# Sequence variants of a nanobody against a biotin/lipoyl attachment domain-containing protein

The target was a biotin/lipoyl attachment domain-containing protein.

Target sequence: MEKTAIPLPTLRAVARKMQTAGLSHLALGGKAWSVKMTFAAVPPCVPHADPDRPIVTRPIGAPMPGTLRLRHPLNQQDFVQPGQVVKPDEVLALVQVGPLYLPVTSPVNGTVKTVVIRDGSPVEYDEEIMIIHEDNLA

Starting nanobody (the binder, numbered sequentially along its chain): QLQLVESGGGLVQAGGSMRLSCAASGSSYYTGTGWHRQAPGKQRELVAAIDSRGTNYDDSVKGRFTISRDNTKNTVYLQMNSLKVEDTAVYYCARDDDGYIMEIYWGQGTQVTVSS

Predicted complex (target, then binder):
């Protein structure tokens, strides 16, 4: 078919995801353009969202077992710090599994409240890494 | 697969200068490249990094070391001036890729020895 005019970095990211994750991420990779994430339906602003939104606090769990990295291994800069504002899909930390670093991303807009686990510590699936105070209701 | 080839290390007297090179093959695009070093008995530590947003230096080398890149040769350099004995270490080049699941590629390391 036609040669893709899409950015080479996007194509490269998809190929690597297929190569390293193979199983679960393929379905997401089929639409894992950064643009696709911005599509996540954000409902119209609700002036007072009260019903059954008791969770202002969002714990962030590890996506799989590994070694937690709170700083980027290349430049040693923290991904986030307590008090930092974050957006959906923003990288908060990495989980290292051998030579691979899997991102731990924010599911919401919010502010990092606390970082529970120290850099370099082993983590288990869904182990709480940090806590985000979710911004208003969407 | 990304491969990194380091060169330029060796022996130099204190106060001298040395230039390290890190040539990469494979990946055509990356978010950043960094130089790290590890002295005997110490943890590996950041020396300098460069990405699309600029450069970052450890405080101990600011003003003496300069990181730069030549994208046409896919090479990153570390110019080290006013070298001190405490700069003695194995220097490693590292580069991430721009993938969703990130890999860090490390070079083999090059020894820099600064004699007094």
């Amino acid at each position: 078919m036609e040669k893709t005019a899409i950015p080479l970095p996007t194509l490269r990211a998809v190929a690597r995801k297929m190569q390293t994750a193979g199983l679960s991420h393929l379905a997401l990779g089929g639409k894992a353009w950064s643009v696709k994430m911005t599509f996540a339906a954000v409902p119209p602003c609700v002036p007072h969202a009260d019903p059954d939104r008791p969770i202002v606090t969002r714990p962030i769990g590890a996506p799989m077992p590994g070694t937690l990295r709170l700083r980027h291994p290349l430049n040693q800069q923290d991904f986030v710090q307590p008090g930092q504002v974050v957006k959906p899909d923003e990288v908060l930390a990495l989980v290292q599994v051998g030579p691979l670093y899997l991102p731990v991303t924010s599911p919401v807009n919010g502010t990092v409240k606390t970082v529970v686990i120290r850099d370099g510590s082993p983590v288990e699936y869904d182990e709480e890494i940090m806590i985000i105070h979710e911004d208003n209701l969407a | 697969q990304l491969q990194l080839v380091e060169s330029g290390g060796g022996l130099v007297q204190a106060g001298g200068s040395m230039r390290l090179s890190c040539a990469a093959s494979g990946s055509s695009y990356y978010t950043g490249t960094g130089w790290h070093r590890q002295a005997p008995g110490k943890q590996r530590e950041l020396v300098a990094a460069i990405d699309s947003r600029g450069t970052n230096y450890d405080d101990s080398v600011k003003g003496r070391f300069t990181i730069s890149r030549d994208n046409t040769k896919n090479t990153v350099y570390l110019q080290m001036n006013s070298l001190k004995v405490e700069d003695t270490a194995v220097y490693y080049c590292a580069r991430d890729d721009d993938g969703y699941i990130m890999e860090i590629y490390w070079g083999q390391g090059t020894q820099v020895t600064v004699s007094s």

Every structure and effect reported here was computed by a predictive model rather than measured.

## 1. Gly32 to Val

Changing Gly32 to Val in CDR1 was predicted to be strongly beneficial. Glycine had only grazed target Leu74, whereas valine lay against the target loop at His72, Leu74 and Asn75, probably filling a gap. Binder His36 and Ala94 gained packing with that leucine, and binder Asp51 a hydrogen bond to target Asn75. Binder Asp96 and Tyr100 lost their packing with target Leu74 and Pro103, respectively. The variant became the incumbent.

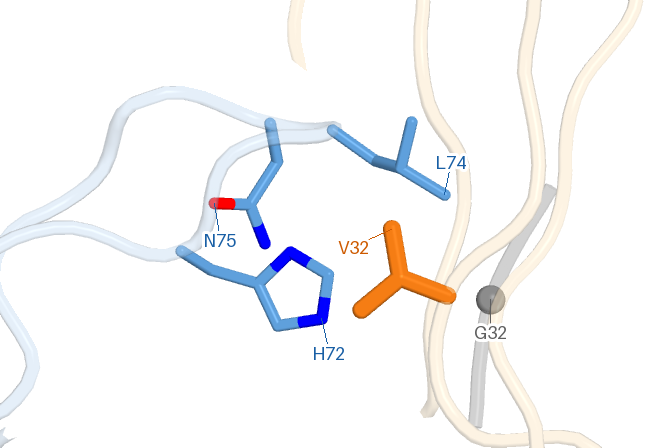
Gly32 to Val beside target His72, Leu74 and Asn75, with the old binder overlaid on the new pose (old side chain gray, new orange, target blue). Each close-up shows one of several predicted models, with close polar atoms joined by dashes; only those that persist from model to model count as bonds in the text.

## 2. Glu103 to Phe and Tyr105 to Ser

Together, Glu103 to Phe and Tyr105 to Ser in CDR3 underperformed the incumbent in silico and were dropped. Glutamate had formed a salt bridge with target Arg12 and rested on Leu100, while phenylalanine met target Leu8 and Leu100. Serine lost the tyrosine's faint contact with the same arginine. The cost could not be assigned to either change.

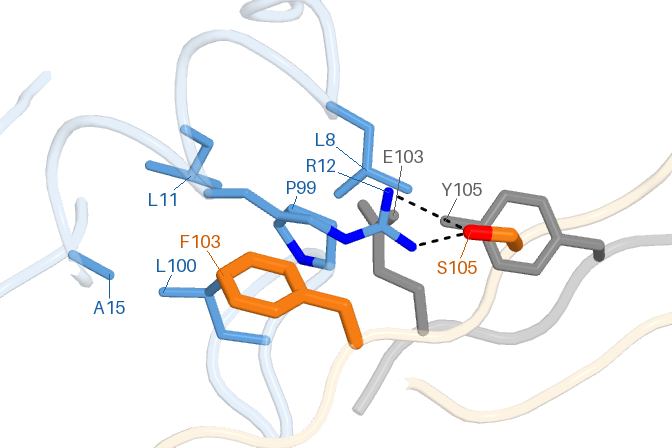
Glu103 to Phe and Tyr105 to Ser, near target Leu8, Arg12 and Leu100.

## 3. Ala49 to Asn and Asn56 to Thr

The CDR2 changes Ala49 to Asn and Asn56 to Thr were predicted to be neutral, and the incumbent stood. Position 49 contacted target Asn75 with either side chain. Threonine gave up a hydrogen bond to that residue's backbone and packing with target Gln77, and binder Ile101 left target Ala15. These contacts appeared dispensable, although the changes might have offset each other.

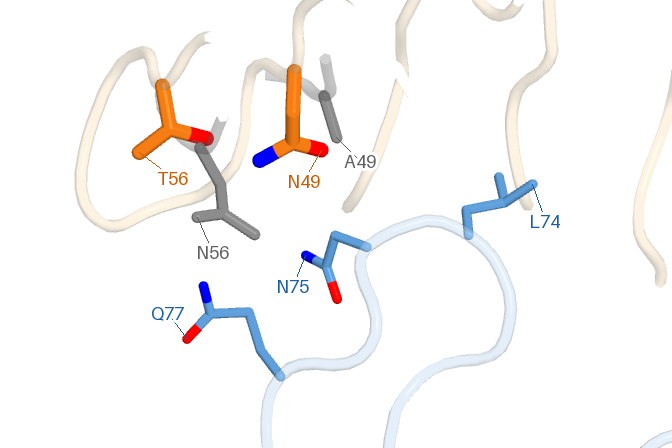
Ala49 to Asn and Asn56 to Thr, near target Leu74, Asn75 and Gln77.

## 4. Glu103 to Gln

Glu103 to Gln was predicted to be harmless but was not carried forward. The uncharged amide stayed against target Leu100 and lost the salt bridge to target Arg12, while binder Ile101 again left target Ala15. The salt bridge therefore seemed to add little, making its loss an unlikely explanation for step 2.

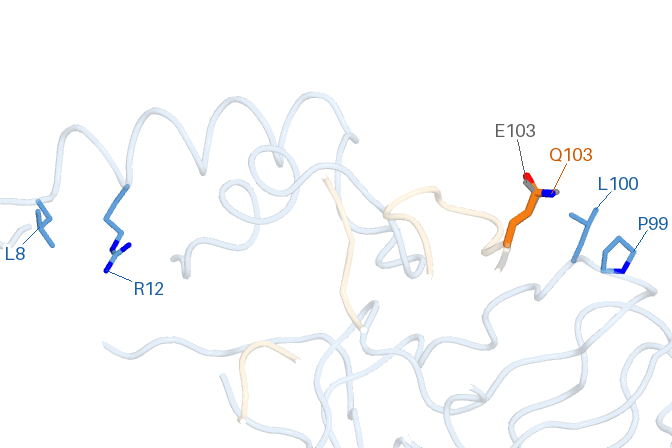
Glu103 to Gln, with target Leu8, Arg12, Pro99 and Leu100.

## 5. Val32 to Leu

Val32 to Leu was predicted to be strongly deleterious, so valine stayed. Leucine still reached target His72, Leu74 and Asn75, but binder Asp51 and Asn56 lost their hydrogen bonds to that asparagine, and binder Ile101 its contact with target Ala15. The longer side chain may have overfilled the space and shifted CDR2 relative to the target loop.

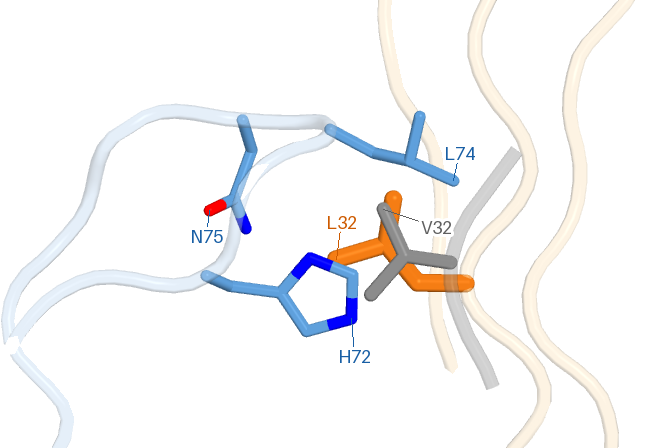
Val32 to Leu, with target His72, Leu74 and Asn75.

## 6. Tyr29 to Ser and Tyr100 to Ile

The variant combining Tyr29 to Ser in CDR1 with Tyr100 to Ile in CDR3 outperformed the incumbent in silico and replaced it. Position 29 had no consistent target contact in either form. Binder Tyr100 had leaned on target Gln19, whereas isoleucine only brushed target Leu102 and Pro103. These contacts did not explain the gain, and neither change could be credited alone.

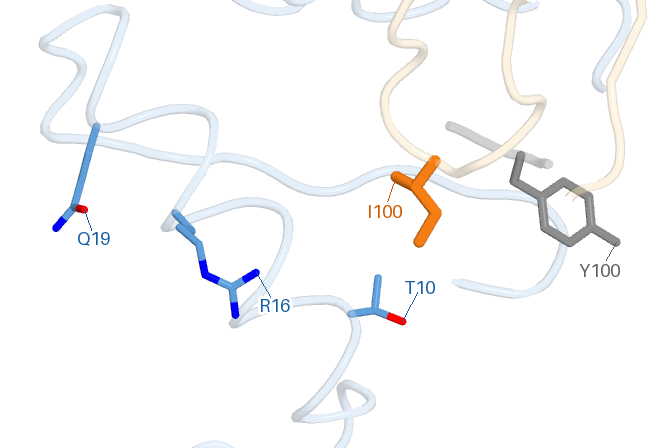
Tyr100 to Ile, with target Thr10, Arg16 and Gln19.

## 7. Val32 to Asn

Val32 to Asn was predicted to be harmful and was discarded. Asparagine hydrogen-bonded to target His72 and Asn75 and still packed with His72 and Leu74. However, binder His36 lost its packing with that leucine, and binder Asp51 and Arg53 lost hydrogen bonds to target Asn75 and Gln77, respectively. Taken with glycine and leucine, this suggested a preference for a compact nonpolar side chain that just filled the space.

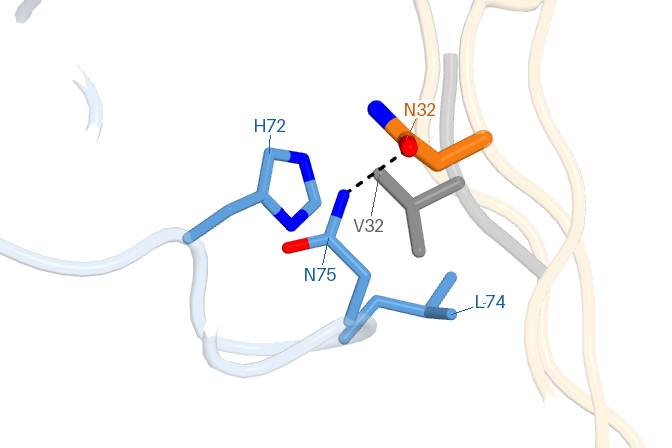
Val32 to Asn, with target His72, Leu74 and Asn75.

## 8. Ile104 to Asn

Changing Ile104 to Asn in CDR3 was predicted to be deleterious, and isoleucine was retained. It had spanned target Pro73, Leu74 and Tyr101, of which asparagine kept only Leu74. A new hydrogen bond from binder Arg53 to the backbone of target Asp78 apparently did not compensate for the lost nonpolar coverage.

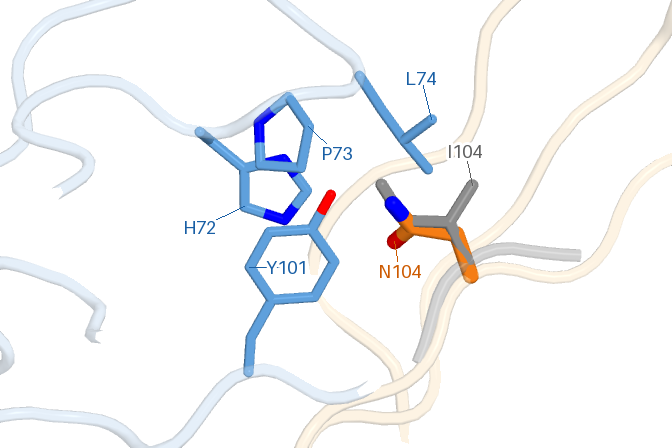
Ile104 to Asn, with target His72, Pro73, Leu74 and Tyr101.

## 9. Asn56 to Thr and Ile101 to Val

Asn56 to Thr with Ile101 to Val roughly matched the incumbent in silico, and neither was kept. Threonine reduced the contacts with target Asn75 and Gln77 to glancing ones. In CDR3, the shorter valine held target Leu100 but no longer reached Leu102, suggesting some latitude in side-chain size there.

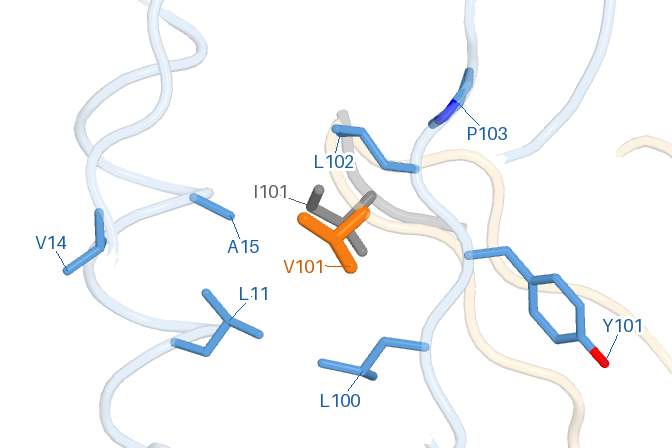
Ile101 to Val, near target Leu100, Tyr101, Leu102 and Pro103.

## 10. Arg95 to Pro

Arg95 to Pro, at the base of CDR3, was predicted to be very harmful and was rejected. Arginine had made only marginal contact with target Leu74, yet the variant could not be placed reliably on the target. Proline restricts the backbone and lacks an amide hydrogen, so it may have distorted the loop that presented several interface residues.

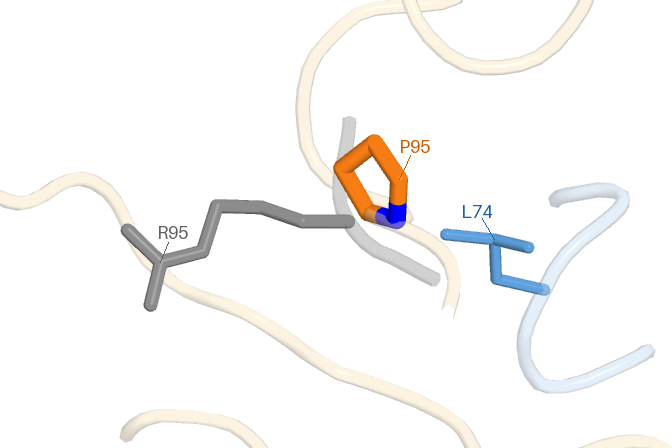
Arg95 to Pro near target Leu74, with the variant overlaid on the earlier design's pose.

## 11. Thr31 to Tyr and Ile100 to Tyr

With Thr31 to Tyr in CDR1 and Ile100 to Tyr in CDR3, the variant underperformed in silico, leaving the incumbent in place. Position 31 lost its light contact with target His72, and position 100 skimmed target Gln19 and Pro103 instead of Leu102 and Pro103. Such faint contacts explained little. Like step 6, the result was compatible with a preference for isoleucine at position 100 but did not isolate it.

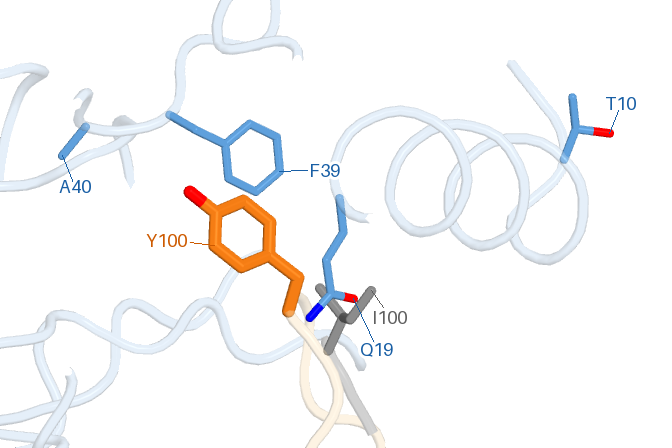
Ile100 to Tyr, with target Thr10, Gln19, Phe39 and Ala40.

## 12. Ala94 to Val and Met102 to Ile

The CDR3 pair Ala94 to Val and Met102 to Ile was predicted to be deleterious and was set aside. Position 94 remained against target Leu74, although binder Trp106 lost its packing there. Methionine had contacted target His72, Pro73, Leu94 and Tyr101, whereas isoleucine met only Tyr101 and Pro103, preserving the backbone hydrogen bond to that tyrosine. Shorter reach at position 102, extra bulk at position 94, or both could have been responsible.

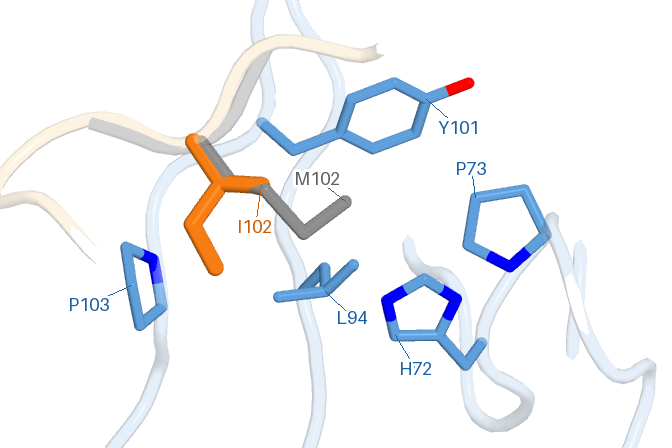
Met102 to Ile, with target His72, Pro73, Leu94, Tyr101 and Pro103.

## 13. Asp98 to Phe

Asp98 to Phe in CDR3 was predicted to be helpful and gave a new incumbent. Aspartate had made no persistent target contact, whereas the aromatic ring settled against target Val91, Leu94 and Pro103. The gain probably came from covering this hydrophobic patch, a poor partner for a carboxylate.

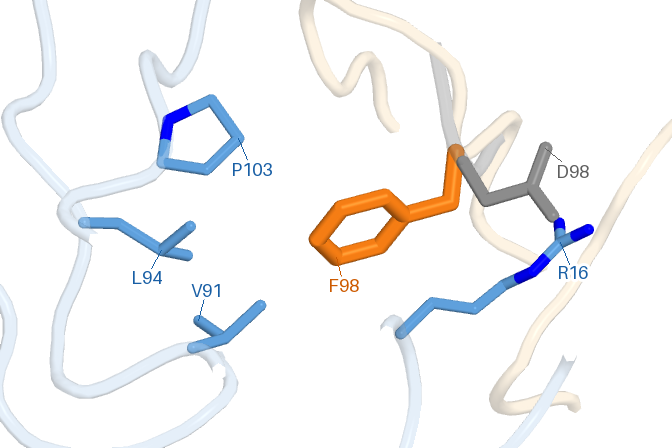
Asp98 to Phe near target Val91, Leu94 and Pro103, with the old binder overlaid on the new pose.

## 14. Asn56 to Thr

On its own, Asn56 to Thr was predicted to be neutral and was not adopted. The hydrogen bond to the backbone of target Asn75 and the packing with Gln77 faded to slight contacts, and binder Arg53 lost its hydrogen bond to that glutamine. As in steps 3 and 9, this polar region seemed to contribute little.

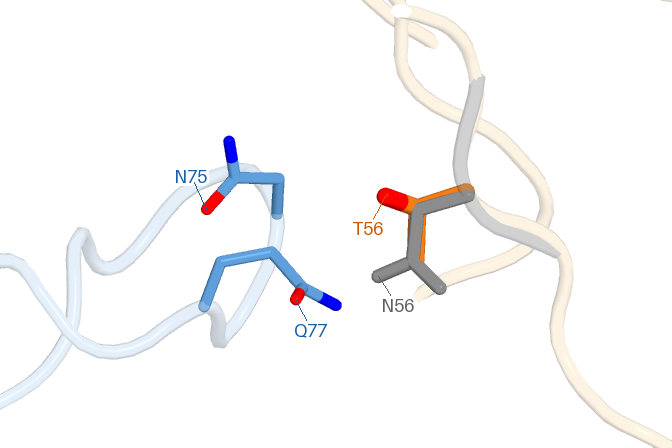
Asn56 to Thr near target Asn75 and Gln77, with the old binder overlaid on the new pose.

## 15. Asp96 to Glu

Asp96 to Glu in CDR3 underperformed the incumbent by a wide margin in silico, so aspartate stayed. Glutamate kept the hydrogen bond to target His72 but lost the packing against it. Binder Phe98 also left target Val91, and binder Arg53 lost its bond to target Gln77, a loss tolerated in step 14. The extra methylene may have preserved the histidine bond at the expense of the surrounding fit.

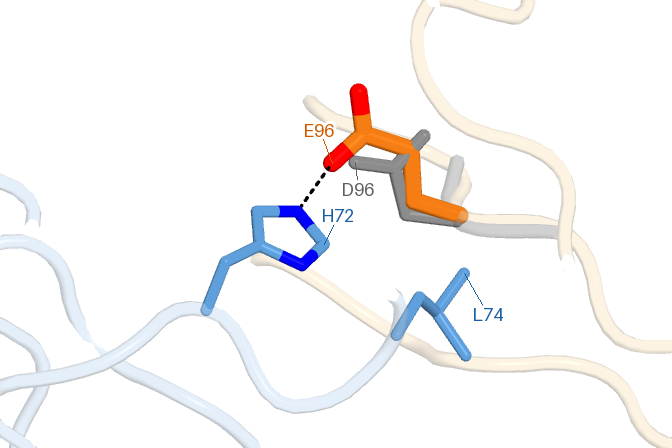
Asp96 to Glu near target His72 and Leu74, with the old binder overlaid on the new pose.

## Final design and target preferences

The best design was that of step 13, which far outperformed the starting nanobody in silico. It carried Tyr29 to Ser, Gly32 to Val, Asp98 to Phe and Tyr100 to Ile, and its interface was predicted with confidence.

Final sequence: QLQLVESGGGLVQAGGSMRLSCAASGSSSYTVTGWHRQAPGKQRELVAAIDSRGTNYDDSVKGRFTISRDNTKNTVYLQMNSLKVEDTAVYYCARDDFGIIMEIYWGQGTQVTVSS

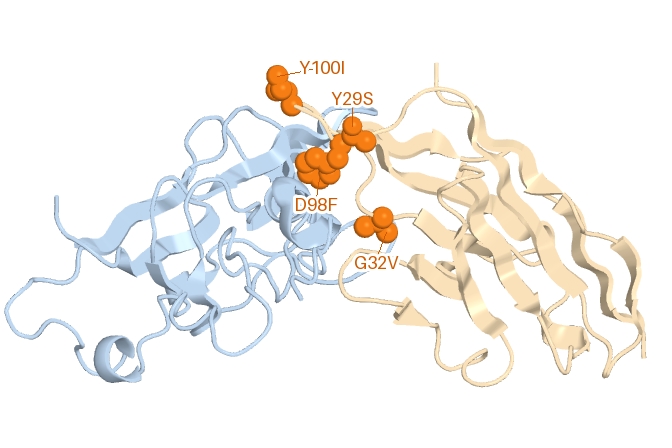
The final complex, with the target pale blue, the binder pale orange and side chains differing from the start as orange spheres.

The predictions favored a close fit around the target loop from His72 to Asn75, with compact nonpolar valine at binder position 32, short acidic aspartate at 96 and hydrophobic isoleucine at 104. Binder His36, Leu46, Asp51, Ala94 and Trp106 also lined this loop but were not varied individually. On the adjoining nonpolar surface, the predictions favored phenylalanine at binder position 98. The binder's flexible Met102 bridged both regions and paired with the backbone of target Tyr101, although its contribution was not isolated.

Conservative changes at binder positions 56, 101 and 103 were tolerated, even at the cost of a hydrogen bond or salt bridge. The predictions disfavored glycine, leucine or asparagine at 32, proline at 95, a longer acid at 96 and a polar amide at 104.